Designing a nanobody against ribosomal protein bS16

The site on small ribosomal subunit protein bS16 from Candidatus Bipolaricaulota mixes charged, polar and greasy side chains across strands and helices. A binder has to displace water from this patchwork and make up for every interaction that the water provided. All structures and outcomes here are computed rather than measured, with each effect on binding inferred from a model of the complex.

Target sequence: MAVKIRLKRMGKKRQPSYRIVVVEAASKRDGKTIDEIGHFNPLAEPEEIQLDIEAALEWLRRGAQPTPAARRLLSRMGVMKAFHEERFGRGAPEATAETPQAEEPGEEG

Starting nanobody: QLQLVESGGGLVQAGGSMRLSCAASRNIKFIPIGWHRQAPGKQRELVAKINFRSTDYADSVKGRFTISRDNTKNTVYLQMNSLKVEDTAVYYCAAELGIYEDPYWGQGTQVTVSS

Modelled complex:
């Protein structure tokens, strides 16, 4: 059965945060959670991503398919690059879309 | 906004034991935490690391040091037994925030082992 890595929204209105979870690729949005591998808080400054990187890599090796939102977080943590390198060697181009430059202090100089 | 505060260092005789604490200001359940040390005149080196699922140790401390985590207190511990003079160093905890990013460092705690 195929599995996906996705974001699962937590709790409070106006204070969104997300779990980064692995679920069965079911038709339902609330499919059973197989694993929890991280947390994402978009309201933190800077945005907070926590990720069990070794688990994320292992799920990717097992064929887990990240949703676009999860993939962006995995890429920001370096996971997608590391996964690509272990399959195709250092220096091979990544297949991911270019990540837009965030409006961070010091980068707009 | 992650902050890491080390505590528990001090003076101890060789053969003794000491426990260091690394208290985080936020939940660190999925963040790999490492203890590093820097002895006078040497480069900073990894001593022990705890991931969500595993631990790892430098060869020089295997069997003597134990890293553990209490997620309810957002705290990582380093239990140091059978201490040697060469364990004397400033000990830092560090959070690994991404594969290709510099770690976030605490301010350090001095451990001095006297003979």

Residues are numbered sequentially along each chain, without an antibody numbering scheme. Every swap is in the nanobody, and target residues are marked as such.

The first variant is Y100M in CDR3, where the tyrosine rests against target G78 and K81 and hydrogen bonds to target E85. Predicted binding is reduced. No reliable pose emerges, perhaps because flexible methionine is a poor substitute for a flat ring on this helix.

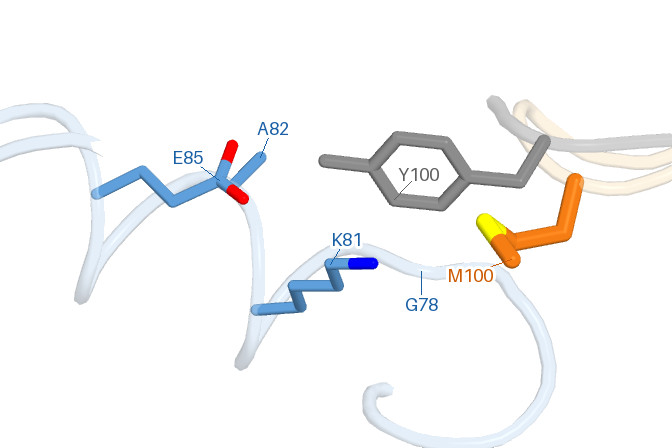
Y100M laid onto the earlier pose, with the old side chain gray, the new one orange, and target G78, K81, A82 and E85 blue. Only one of the repeated predictions is pictured each time, with dashes for its possible hydrogen bonds; the description keeps to bonds found in a majority of the models.

K29Q replaces a CDR1 lysine that forms a salt bridge with target E36. The calculation disfavors it and cannot place the nanobody with confidence. Losing the charge pair is a likely cause.

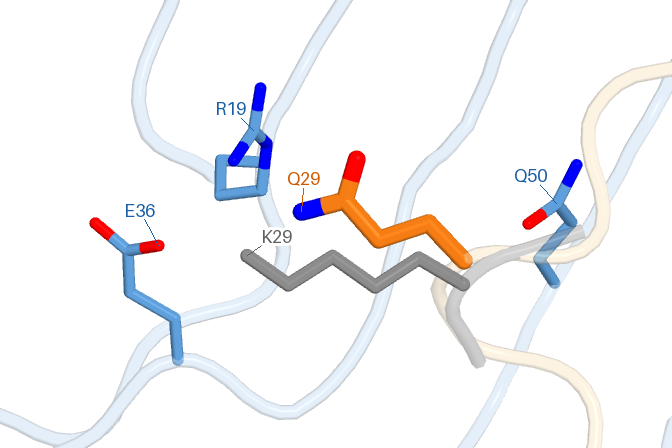
K29Q with target R19, E36 and Q50.

Nearby, N27H changes a residue that has a backbone hydrogen bond to target Q50. Predicted binding is essentially unchanged. Histidine keeps that bond and adds another to the same glutamine, apparently to little benefit, so N27 stays.

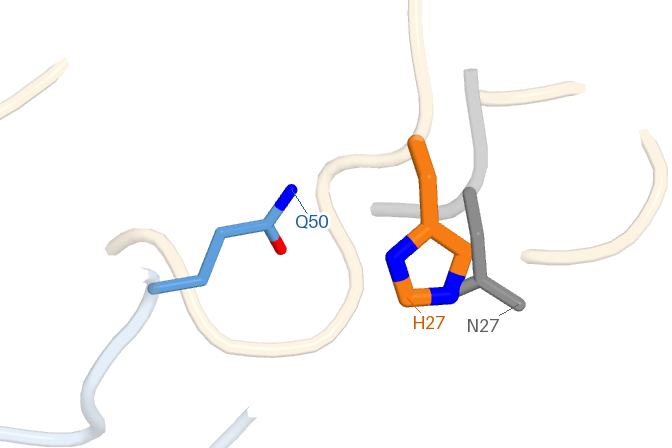
N27H beside target Q50.

Y100Q puts an amide in place of the ring that meets target G78, K81 and E85. This is predicted to destabilize the complex, and the pose becomes uncertain. Glutamine can donate a hydrogen bond, so the missing feature may be the ring's packing surface.

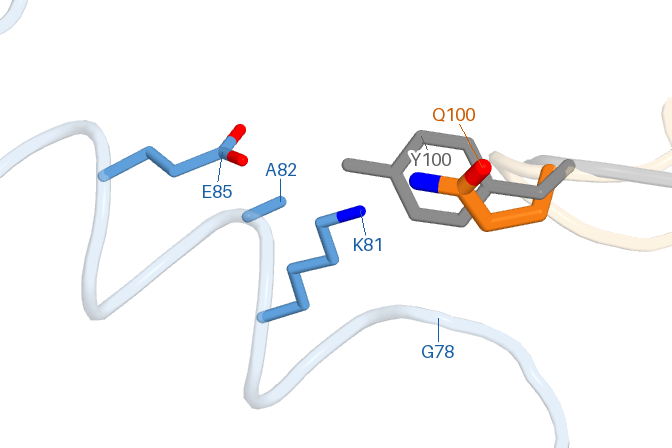
Y100Q with target G78, K81, A82 and E85.

K29N+G98Y changes both the lysine paired with target E36 and a CDR3 glycine that only grazes target I53 and M77. Predicted binding stays about level, and neither swap is kept. N29 makes a backbone hydrogen bond to target Q50, Y98 lies against target M77, and binder F30 gains contact with target R19. The new contacts may offset the lost salt bridge.

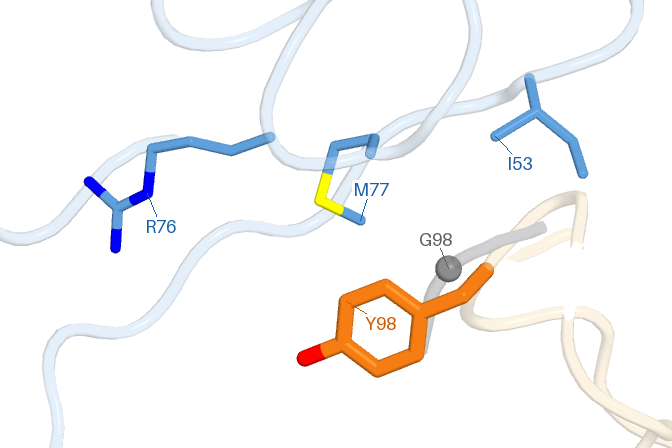
G98Y with target I53, R76 and M77.

R53Y+L97Q replaces a CDR2 arginine that bridges to target D35 and D52, along with a CDR3 leucine that brushes target M77. The pair is disfavored by the calculation. No dependable pose results, and although lost charge pairing is plausible, this variant cannot separate the swaps.

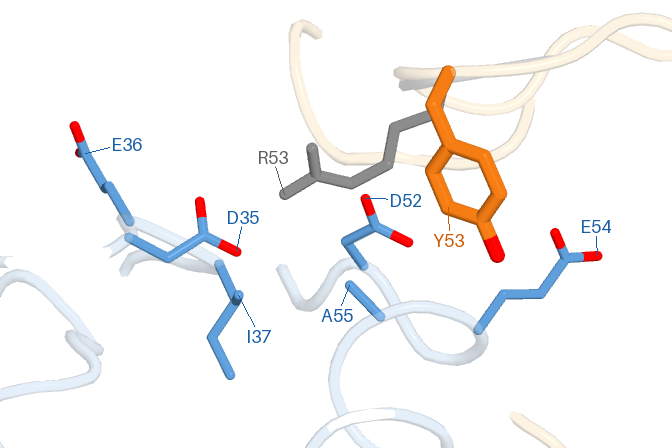
R53Y laid onto the earlier pose, near target D35, D52 and E54.

K29N alone again exchanges the lysine that pairs with target E36. Predicted binding falls, with no trustworthy placement of the nanobody. Both neutral amides now fare worse than lysine, which suggests that G98Y compensates for a real cost in K29N+G98Y.

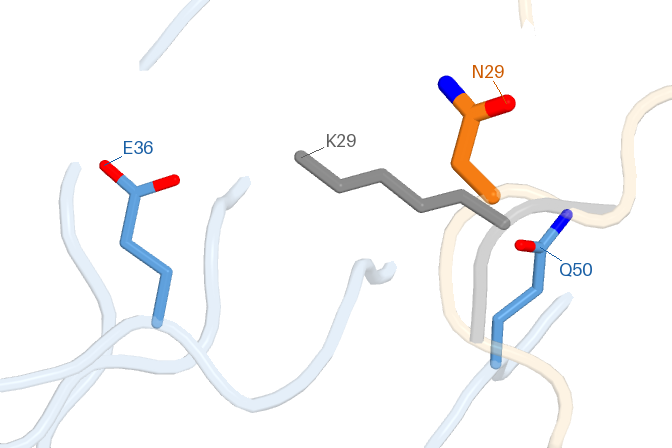
K29N with target E36 and Q50.

R53Y by itself replaces the arginine facing target D35 and D52 while leaving binder L97 in place. It is predicted to destabilize the complex, and the binding mode is unresolved. This swap is therefore enough to do harm, probably because tyrosine cannot balance the carboxylates' charge.

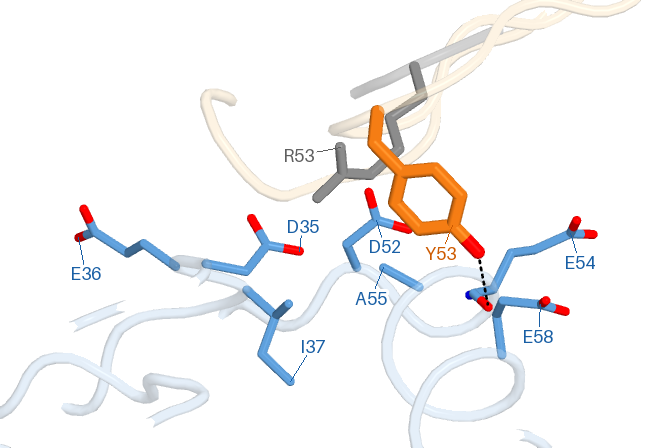
R53Y with target D35, E36, D52 and E58.

Next door, F52R replaces a phenylalanine that leans on target D52. Predicted binding is improved. Arginine keeps that packing, forms salt bridges with target D35 and D52, and hydrogen bonds to the backbone of target E36. A charged hydrogen bond donor likely suits this acidic patch better than a nonpolar ring does. The F52R variant becomes the best design so far.

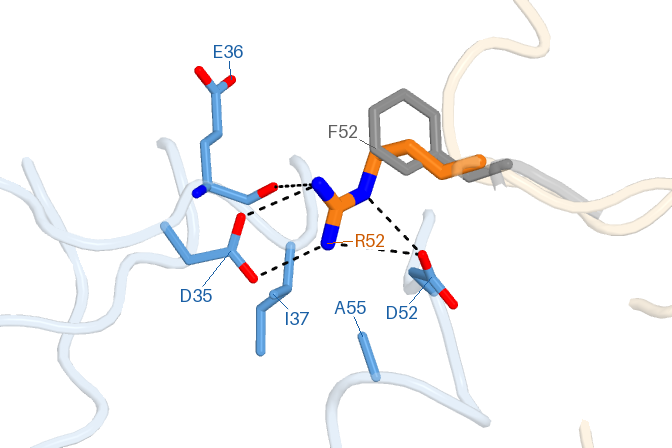
F52R with target D35, E36 and D52.

On that background, N51Q+R53E changes an asparagine hydrogen bonded to target E54 and an arginine that now only skims target D35, D52 and A55. The calculation disfavors the combination. Q51 bonds to target D52 instead, and E53 finds no lasting partner. Repulsion from the acidic patch may contribute, but so may the shifted hydrogen bond.

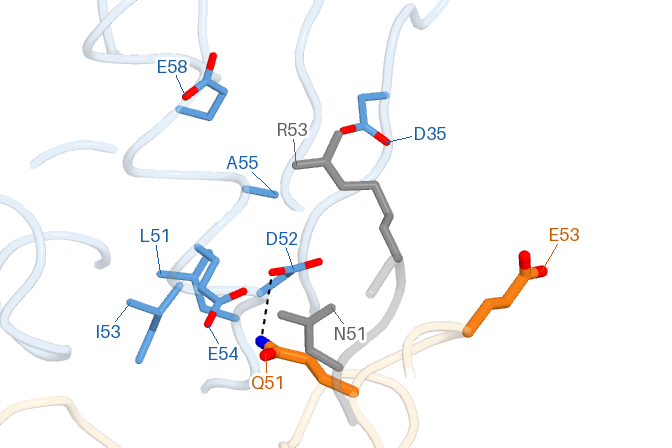
N51Q+R53E with target D35, D52, E54 and A55.

F30K alters a CDR1 residue whose ring nestles among target E36, I37, G38, H39, Q50 and L51, and which has a backbone hydrogen bond to target Q50. Predicted binding is greatly reduced, and no convincing pose is found. Despite the acids nearby, this spot seems to need a broad nonpolar face that lysine lacks.

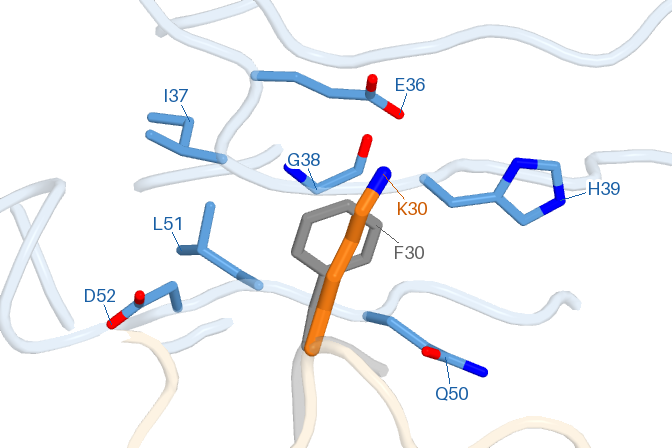
F30K laid onto the earlier pose, among target E36, I37, G38, H39, Q50 and L51.

G98I+D102P changes the glycine at the edge of target I53 and M77, plus a CDR3 aspartate with no consistent target contact. Together they are predicted to stabilize the complex, and both are carried forward. I98 packs against target M77, while P102 still has no steady partner. Binder F30 also gains packing with target D52, and binder I99 with target A82. Covering the methionine is an attractive explanation, but proline may stiffen the loop and also removes a negative charge, so neither swap gets sole credit.

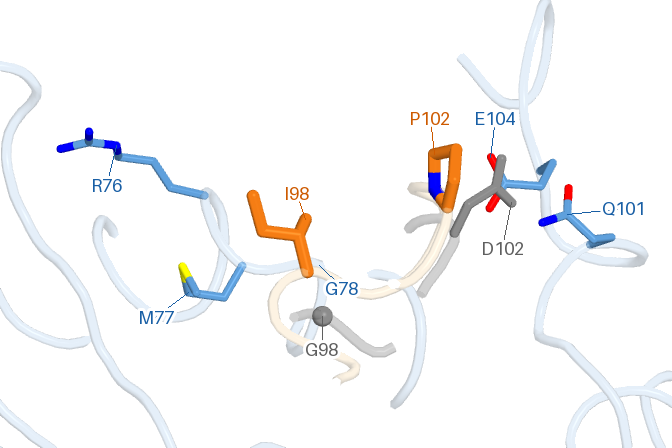
G98I+D102P, with the old binder laid onto the new pose, near target R76, M77 and G78.

F30L puts a branched aliphatic side chain where phenylalanine now contacts target E36, I37, G38, Q50, L51 and D52, sharing a main-chain hydrogen bond with that aspartate. It is strongly disfavored by the calculation. The model gives no reliable arrangement, suggesting that hydrophobicity is insufficient without the ring's size and flatness.

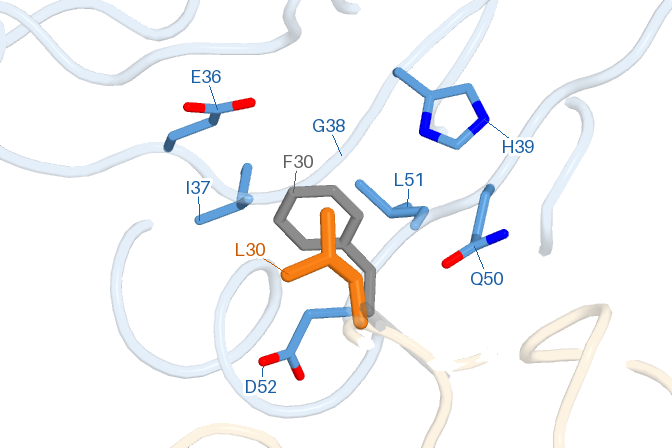
F30L laid onto the earlier pose, with target I37, G38, Q50, L51 and D52.

F30N offers a small polar amide to the same strand surface under the ring. Predicted binding drops sharply, and the pose is again in doubt. As with lysine and leucine, the likely problem is the loss of a closely fitting aromatic group.

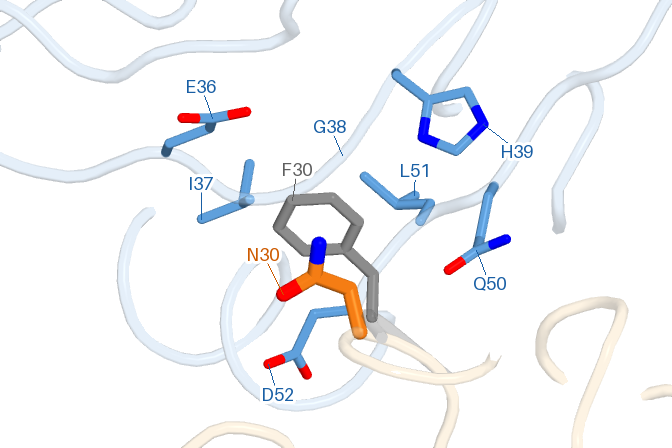
F30N laid onto the earlier pose, with target E36, I37, G38, Q50 and D52.

P32K replaces a CDR1 proline that sits against target I53 and E54. The calculation favors it, and it joins the best design so far. K32 forms a salt bridge with target E54, while binder K49 loses its own bridge to that glutamate and binder I99 loses contact with target A82. Position 32 may simply be a better place from which to reach the charge.

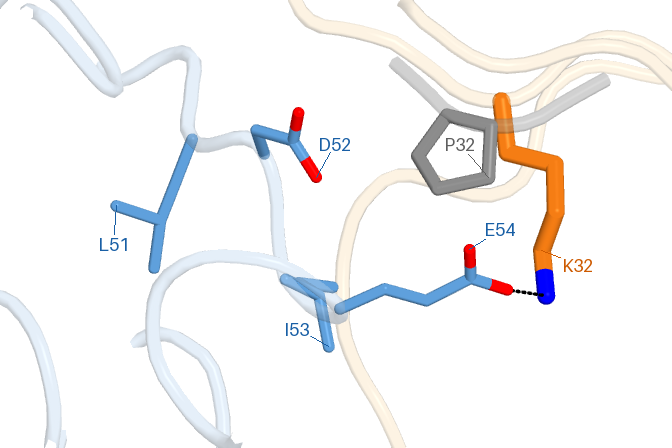
P32K with target L51, D52, I53 and E54.

Y100F removes the hydroxyl from a tyrosine that packs against target G78, K81 and A82 and hydrogen bonds to target E85. Predicted binding is about the same, so tyrosine stays. Phenylalanine keeps contact with target K81 and A82 without the hydrogen bond. Alongside the earlier methionine and glutamine results, this suggests that the ring matters more than the hydroxyl.

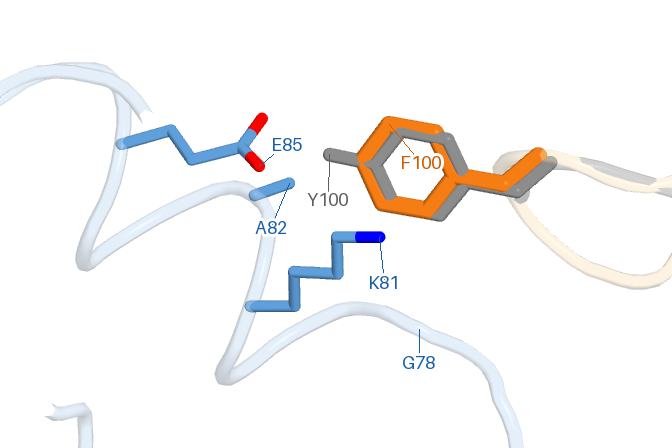
Y100F with target G78, K81, A82 and E85.

I99L moves the branch point of a residue that touches target I53, G78 and V79 and bonds backbone to backbone with target M77. The calculation shows no clear preference, and isoleucine is retained. Leucine loses the contact with target V79 but keeps the rest, so this spot appears to tolerate a modest change of shape.

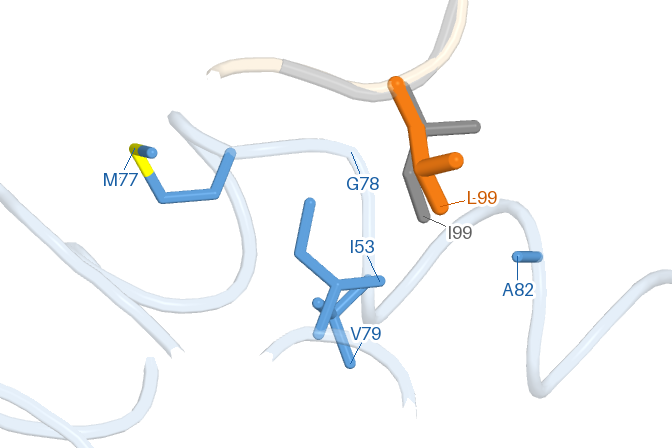
I99L with target I53, M77, G78, V79 and A82.

The best design overall is P32K+F52R+G98I+D102P. Its predicted binding is greatly improved over the start, and its interface is modelled with confidence.

Final nanobody: QLQLVESGGGLVQAGGSMRLSCAASRNIKFIKIGWHRQAPGKQRELVAKINRRSTDYADSVKGRFTISRDNTKNTVYLQMNSLKVEDTAVYYCAAELIIYEPPYWGQGTQVTVSS

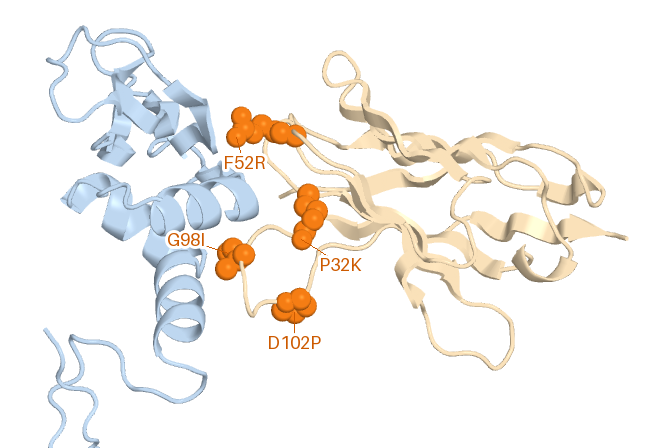
The final complex, with the target pale blue, the nanobody pale orange, and the side chains that differ from the start as orange spheres.

Against this target, the predictions favor a nonpolar anchor flanked by positive charges. The anchor is binder F30, lying on the target strands around I37, G38 and L51. Binder R52 and R53 serve the acidic patch at target D35 and D52, K32 pairs with target E54, and R26, which is never varied, pairs with target E48. Lysine is also preferred at binder position 29 in the starting design, although its salt bridge is absent from the final interface.

On the helical side, the predictions favor hydrophobic CDR3 residues: I98 against target M77 (tested only together with P102), isoleucine or leucine at 99, and tyrosine or phenylalanine at 100. They argue against neutral amides alone at binder position 29, tyrosine at 53, the N51Q+R53E pair and flexible nonaromatic side chains at 100, and most strongly against giving up the ring of F30.